The target was a PTS EIIB type-4 domain-containing protein from Thermoanaerobacteraceae.

Target sequence: MGIIFWRVDGRLIHGQIAIAWARLLNVDEIAVISDEVVNDEFQKNLLELAVPPGVKLTVCSVKKAKKLIEKEYFKGKRTMVVFKYIKEAVQLVKEGINIPSLNIGGVYYSEGKTQYNKALSLDENDIKDLKFLKEKGVELFYQVAPMNEKEPLTKYVSL

Starting minibinder: MSSREEEAWQEILRLASLFLDLWPRYISKSDPEVREEFERGIEAVKNLSTLEAKARKLAELFERMFREVSR

Backbone model:
């Protein structure tokens, strides 16, 4: 049916949680959309080894992802999209791509970020990006692993 | 997928995750020629015919990288 799940996960698929989602959702394909990752052959090759057997991996830039979506490349498959950063989802929405619901699944601590929950550390730019997504009508929810409860992101963050 | 294949894939996933965690530190310290050797090694793992062979070769590459980063 196309893109059935949109997730932000700073560990992409090698943190193993995104794999649990892909298996639960019975996806045919994982699309990693990240300008950083697409330009790193070493990272791409390791992600290709890590993807579950029988699942296709596509790694592409934000710009390429826009073109693929507009051409209905993902139609007829069960595709899970994984962004490395919130800003990548924002870029797609700014390009006119509709994201109905976005799982803020793992945004991890680094210097300058405030920790709101175990896997939810945000800086001021992240907050600005989340406010933009909310204003555009994107449902934002926090759920790290499939066994966790789905929680509106606003439970933890004022948007 | 058989139980043995599942176990091999789980090991590949574990090793790939560890490898990616250490790689940024290794690349900052390594010779470009040594870095290219590891990159070719990982690419070659993709061409191995079984998940068990992939897991074994990836483990070999990881152990080598870990020793070099740990010094």
């Amino acid at each position: 049916m196309g893109i059935i799940f949109w997730r932000v996960d700073g560990r992409l698929i090698h943190g193993q949680i995104a794999i649990a989602w892909a298996r639960l959702l019975n996806v045919d394909e994982i699309a990693v959309i990240s300008d950083e990752v697409v330009n790193d052959e070493f990272q791409k090759n390791l992600l290709e080894l890590a993807v579950p057997p029988g699942v296709k991996l596509t790694v592409c830039s934000v710009k390429k992802a826009k073109k693929l979506i507009e051409k209905e490349y993902f139609k007829g498959k069960r595709t899970m999209v994984v962004f490395k950063y919130i800003k990548e989802a924002v870029q797609l929405v700014k390009e006119g791509i509709n994201i109905p619901s976005l799982n803020i699944g793992g945004v991890y601590y680094s210097e300058g970020k405030t920790q709101y929950n175990k896997a939810l550390s945000l800086d001021e730019n992240d907050i600005k990006d989340l406010k933009f997504l909310k204003e555009k009508g994107v449902e934002l929810f926090y759920q790290v692993a499939p066994m966790n409860e789905k929680e509106p992101l606003t439970k933890y963050v004022s948007l | 997928m058989s139980s043995r294949e599942e176990e091999a894939w789980q090991e590949i996933l574990r090793l790939a995750s560890l490898f990616l965690d250490l790689w940024p530190r290794y690349i900052s310290k390594s010779d470009p020629e040594v870095r290219e050797e590891f990159e070719r090694g990982i690419e070659a793992v993709k061409n191995l015919s079984t998940l068990e062979a992939k897991a074994r070769k990836l483990a070999e590459l990881f152990e080598r990288m870990f020793r070099e980063v740990s010094r």

All structures and changes in binding described here were computed predictions, not measurements.

The first design carried K46V, in the binder's second helix. K46 had lain against target N45 and L49, with a hydrogen bond to N45 and a salt bridge to target E48. Relative to the starting binder, the edit was predicted to favor complex formation, and this design became the reference, the best so far and the base for further edits. Valine gave up both polar bonds but still touched N45 and L49, and binder L58 now reached L49 too. A compact nonpolar group probably suited the surroundings of this leucine better than a flexible, charged one.

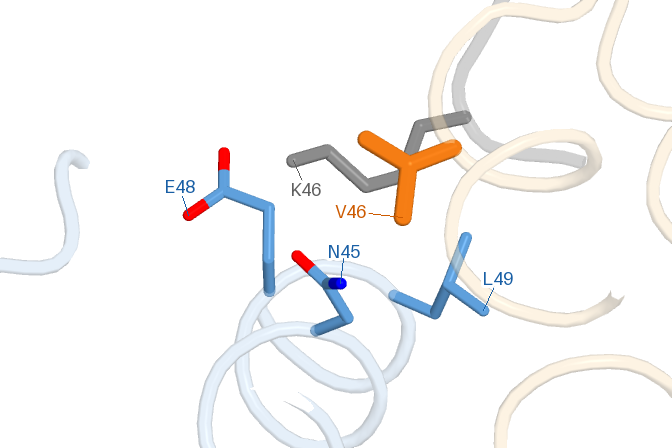
K46V beside target N45, E48 and L49, with the old side chain in gray, the new one in orange and target residues in blue. These views use one predicted model apiece and draw its polar contacts as dashes; the discussion ignores those that don't recur across predictions.

I42S, one turn earlier in that helix, replaced an isoleucine that had rested on target F42, N45 and L46. With this edit the binder was modelled to hold the target more loosely, so the reference stood. Serine kept F42 and N45 and hydrogen-bonded to the latter, but lost L46. Elsewhere, binder W23, F38 and E39 gained contacts with target D40, F42 and E41, respectively. In this setting, those gains apparently did not repay the loss of nonpolar packing.

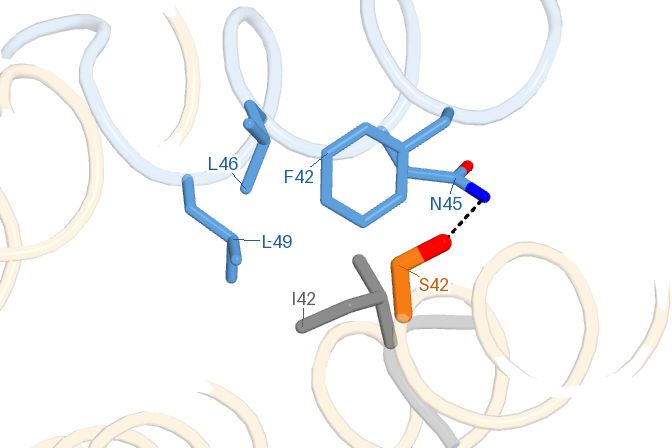
I42S with target F42, N45, L46 and L49.

L20F+V45I changed two helices at once. Binder L20, in the first, had touched target H14, Q43 and L46, while binder V45, in the second, had touched target L49. The prediction suggested better binding, and both edits entered the reference. F20 lay against target R11 and H14, and I45 stayed on L49. Binder S17 gained a hydrogen bond to R11 and binder V46 reached target E48, although binder I42 lost target L46. An aromatic ring can stack against arginine and histidine, and isoleucine offers more nonpolar surface than valine, so either edit or both may have helped.

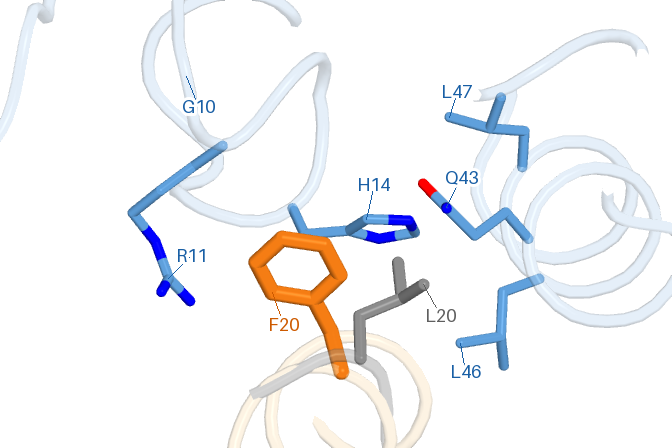
L20F among target R11, H14, Q43 and L46.

I45M+V46R altered neighbors in the second helix, where I45 had met target L49 and V46 had met target N45, E48 and L49. The pair was predicted to weaken binding greatly and was dropped. Methionine still touched L49. Arginine left it, forming a hydrogen bond to N45 and a salt bridge to E48, while the hydrogen bonds from binder W9 to the target A50 backbone and from binder S17 to target R11 disappeared. As with the original lysine, a long cationic residue seemed a poor fit at binder position 46, though the flexible methionine may have shared the blame.

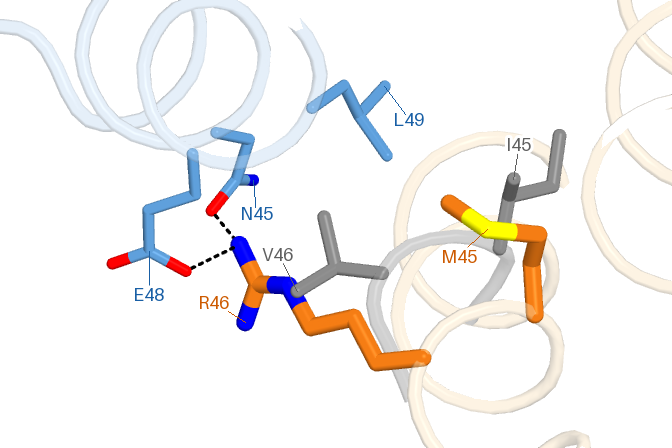
I45M+V46R beside target N45, E48 and L49.

In I45A+L51F, the residues replaced were I45, which sat on target L49, and L51, a third-helix residue that only grazed target P53. The computed consequence was roughly preserved binding, and the reference was kept. Alanine still reached L49, and phenylalanine settled onto P53. Binder K54 picked up L49 and binder I42 regained target L46, but binder W9 lost its bond to the target A50 backbone. Small gains and losses may have cancelled.

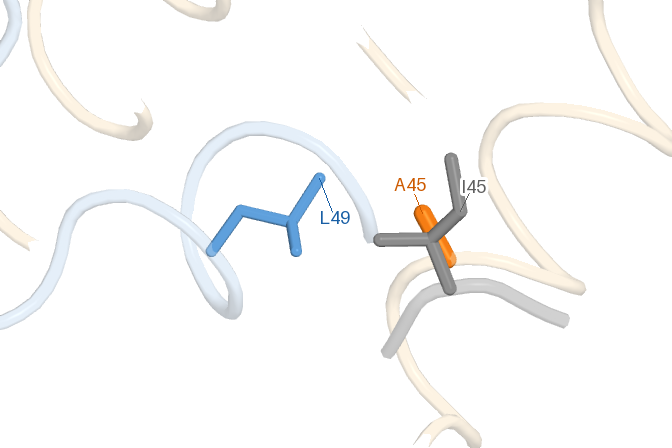
I45A next to target L49.

L13I swapped isomers at a first-helix position that touched target Q16, I19 and A50. Predicted affinity stayed about the same, and the edit was not adopted. Isoleucine met the same residues, and binder K54 again reached target L49. The site appeared indifferent to where the side chain branched.

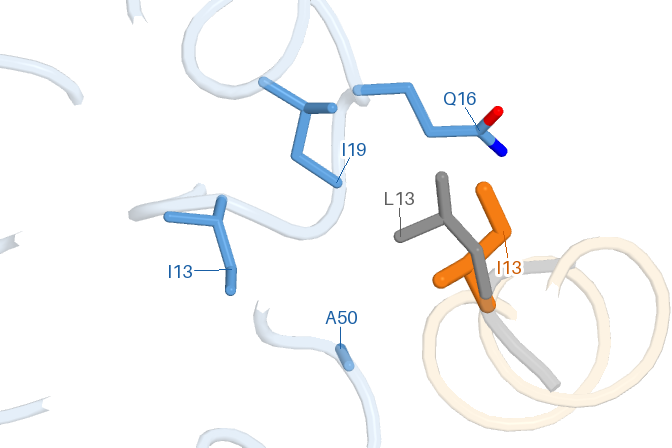
L13I with target Q16, I19 and A50.

E43A+I45A shortened two side chains in the second helix: E43, at the very edge of target N45, and I45, against target L49. Relative to the reference, modelled complex formation seemed essentially unaffected, and neither edit was kept. Binder A43 remained marginal and A45 held on to L49, while binder I42 and K54 gained target L46 and L49, respectively. Alanine at binder position 45 had now been tolerated twice, perhaps because nearby residues helped cover the target's leucines.

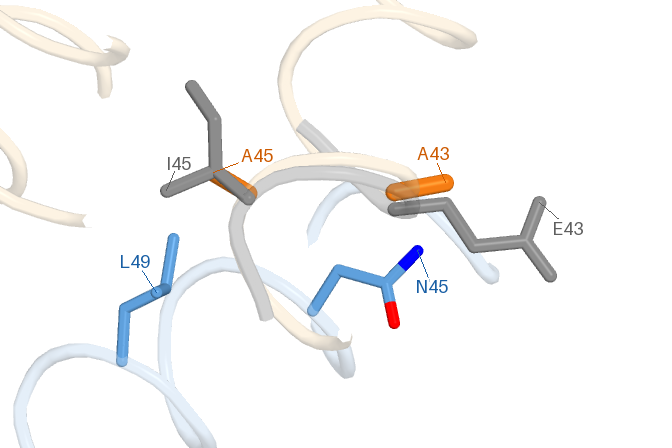
E43A+I45A near target N45 and L49.

L51Y changed only the third-helix leucine that skimmed target P53. This design was expected to bind about as tightly as the reference, which stayed in place. Tyrosine made fuller contact with P53, and nothing else shifted. Aromatic rings often pair well with proline, but this contact was probably too peripheral to matter.

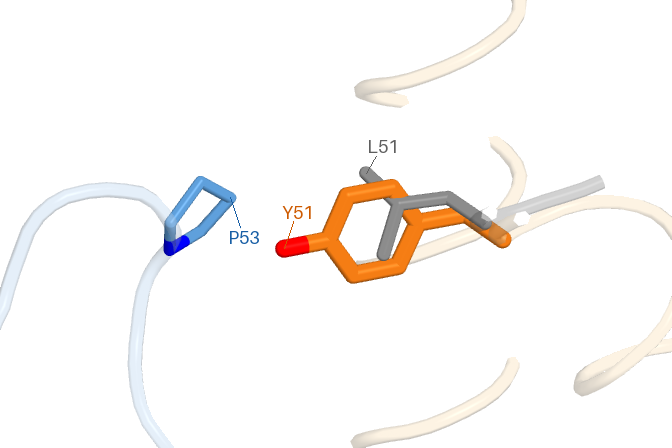
L51Y beside target P53.

L13R put a charge where leucine had contacted target Q16, I19 and A50. The calculation suggested little change in binding, so leucine was retained. Arginine still leaned on I19 and A50, and it exchanged the Q16 contact for a hydrogen bond to the target G15 backbone. Binder W9, however, lost I19 and its bond to the A50 backbone. The arginine's hydrocarbon stem likely stood in for leucine, with the new bond offsetting what W9 gave up.

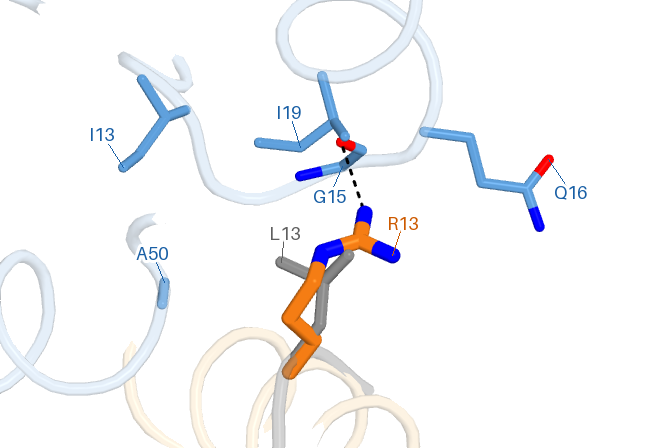
L13R with target G15, Q16, I19 and A50.

A16L enlarged a first-helix alanine that lay just within reach of target H14, L46 and A50. The edit weakened predicted binding and was set aside. Leucine pressed on target L49 and A50, and other contacts appeared, including binder S17 with target Q16. Yet target R11 lost both its hydrogen bond from S17 and its salt bridge with binder D21. The added bulk may have nudged the helix away from R11, at a cost the extra packing did not cover.

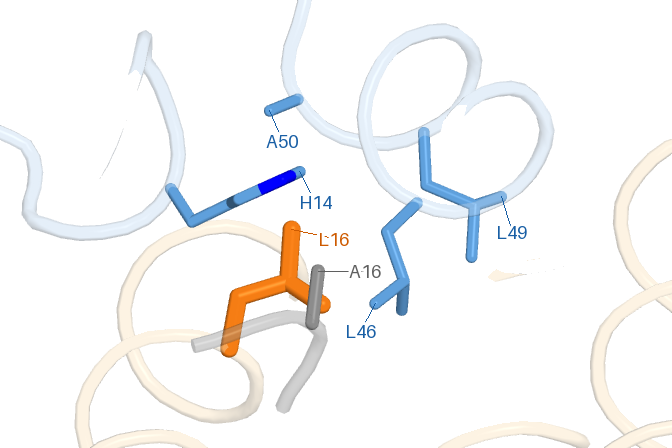
A16L among target H14, L46, L49 and A50.

E39V+L51F replaced a second-helix glutamate that lay on target F42, along with the leucine at the fringe of target P53. The predicted result was binding much like that of the reference, and neither edit went forward. Valine kept the F42 contact and binder F51 rested on P53, while binder W9 lost its bond to the target A50 backbone. The charge at binder position 39 looked dispensable, and a ring at 51 again brought no evident benefit.

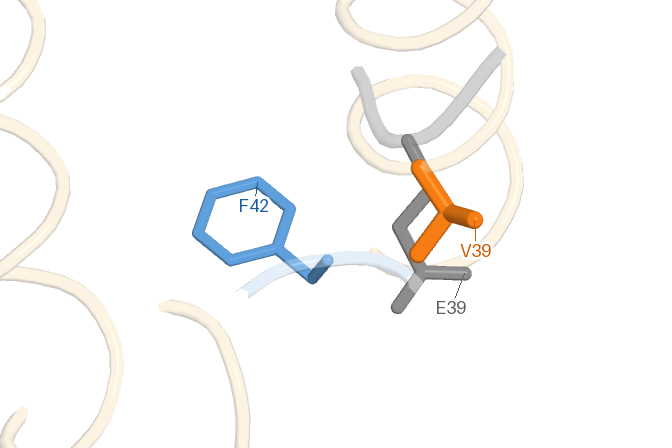
E39V next to target F42.

W9L+L13H edited successive turns of the first helix. W9 had spread across target I19, R23, V51, P52 and P53 and hydrogen-bonded to the backbone of A50 and V51, while L13 had touched target Q16, I19 and A50. Predicted affinity remained about level, and the reference was unchanged. L9 kept only P53, and binder E6 lost its salt bridge to target R23. However, H13 touched Q16 and A50 and bonded to the A50 backbone, binder W23 bonded to target D40, and binder M65 reached target F42. Histidine may have taken over part of the tryptophan's role, although W9L was not tested alone.

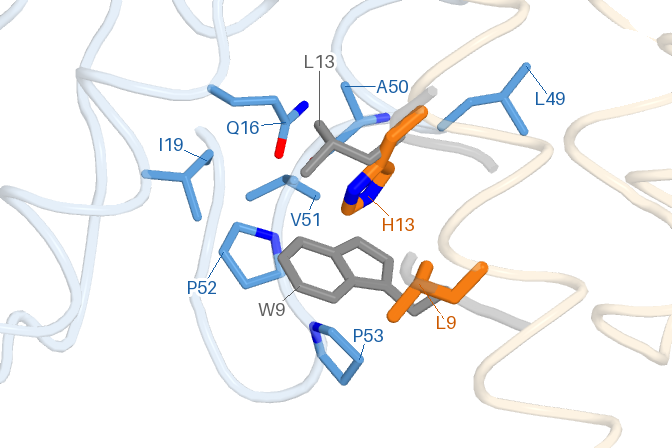
W9L+L13H with target Q16, I19, A50, V51, P52 and P53.

W9Y+I42S exchanged that same tryptophan, with its contacts around target I19, R23 and A50 to P53, and the isoleucine that now touched target F42 and N45. Compared with the reference, the pair was predicted to disfavor complex formation strongly, and it was discarded. The binder could not be placed reliably, so no new contacts could be read. Tyrosine may have failed to reproduce the reach and hydrogen bonding of tryptophan, but its effect could not be separated from the serine's.

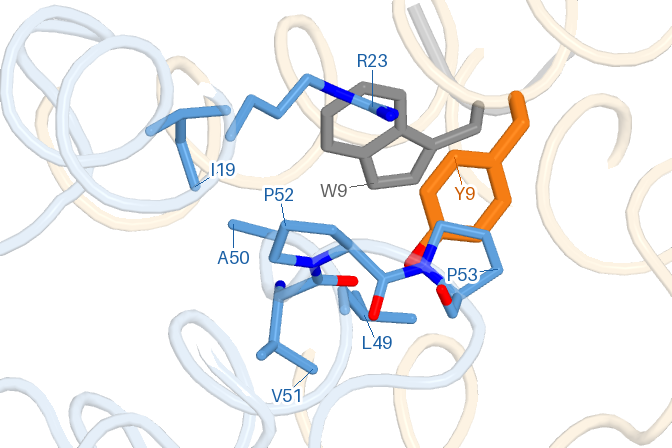
W9Y, laid onto the earlier design's pose, with target I19, R23 and L49 to P53.

W9P by itself replaced the tryptophan lying between target I19, R23 and the V51 to P53 loop. This binder was modelled to hold the target far more loosely, and W9 stayed. Its position on the target was too uncertain to assign contacts. Proline has no large ring system or hydrogen-bond donor and tends to break helices, so it plausibly damaged both the contact surface and the helix presenting it.

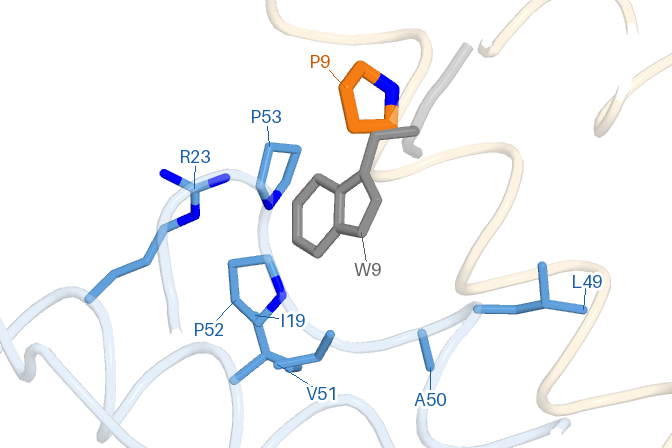
W9P, superimposed on the earlier design's pose, with target I19, R23 and L49 to P53.

F19M+I42S replaced the first-helix F19, which touched target L46, and the second-helix I42, which touched target F42 and N45. The prediction pointed to better binding, and this design became the reference. Methionine reached both F42 and L46, while serine kept the isoleucine's partners and added a hydrogen bond to N45. Binder W23 bonded to target D40, and binder F38 and E39 met target F42 and E41, respectively. I42S had produced those same side effects earlier and fared worse, so they alone did not explain the gain. The flexible methionine may have complemented the smaller serine, or the isoleucine may have become cheaper to lose once it no longer touched target L46.

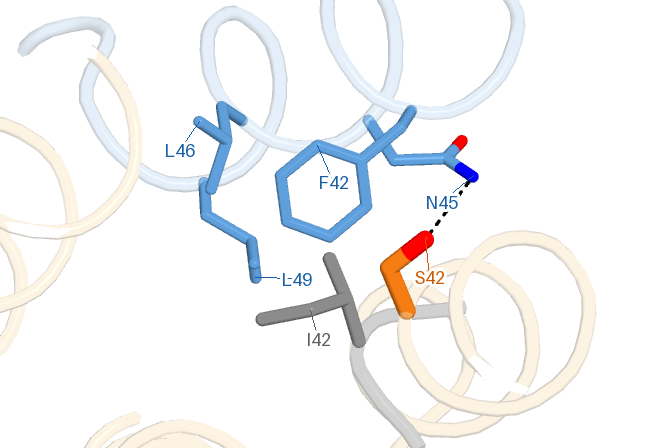
I42S beside target F42, N45, L46 and L49.

K54A+L61M edited the third helix, where K54 now rested on target L49 and L61 only brushed target F42. The pair was predicted to weaken binding sharply and was not carried forward. No dependable arrangement of the complex emerged, so contacts could not explain the drop. Lost cover over L49 and disturbed packing between the binder's helices were both possible causes.

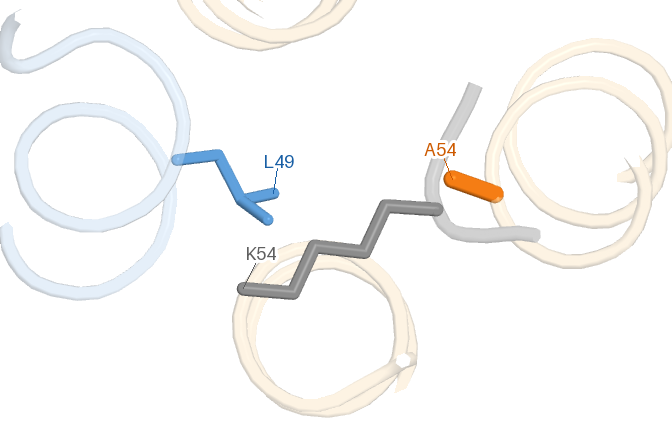
K54A, laid onto the earlier design's pose, next to target L49.

The best design overall combined F19M+L20F+I42S+V45I+K46V. Its predicted binding was far better than that of the starting binder, and its interface was modelled with confidence.

Final sequence: MSSREEEAWQEILRLASLMFDLWPRYISKSDPEVREEFERGSEAIVNLSTLEAKARKLAELFERMFREVSR

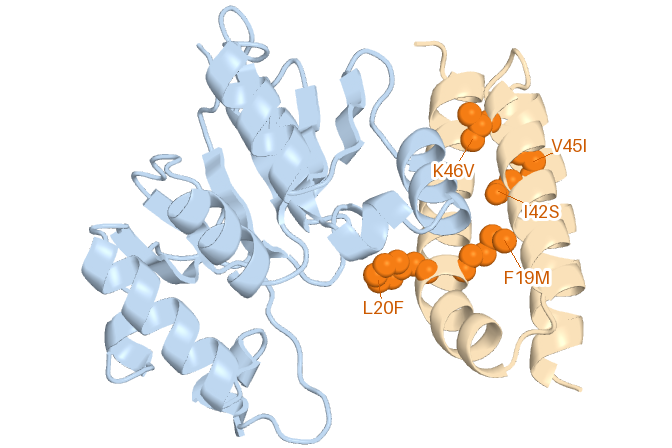
The whole final complex, with the target in pale blue, the binder in pale orange and the side chains that differ from the start as orange spheres.

Taken together, the predictions favored a binder that covered target F42, L46 and L49 with mostly nonpolar side chains. Binder M19, W23, F38 and M65 gathered around F42, with M19 also on L46, while binder I12, I45, V46, K54 and L58 surrounded L49. Compact valine was preferred to lysine at binder position 46, and a small polar serine at 42 was favored only in the design that also had M19. At target R11 and H14, the favored arrangement was an aromatic residue at binder position 20, hydrogen bonding from S17 and a salt bridge from D21, with position 16 kept small. Binder W9 spanned the target's V51 to P53 loop, and its replacement was tolerated only in W9L+L13H.

Binder positions 13, 39, 43 and 51 accepted the substitutions tried without predicted gain, as 45 did alanine. The predictions argued against bulk at 16, proline at 9, and the pairs W9Y+I42S, I45M+V46R and K54A+L61M.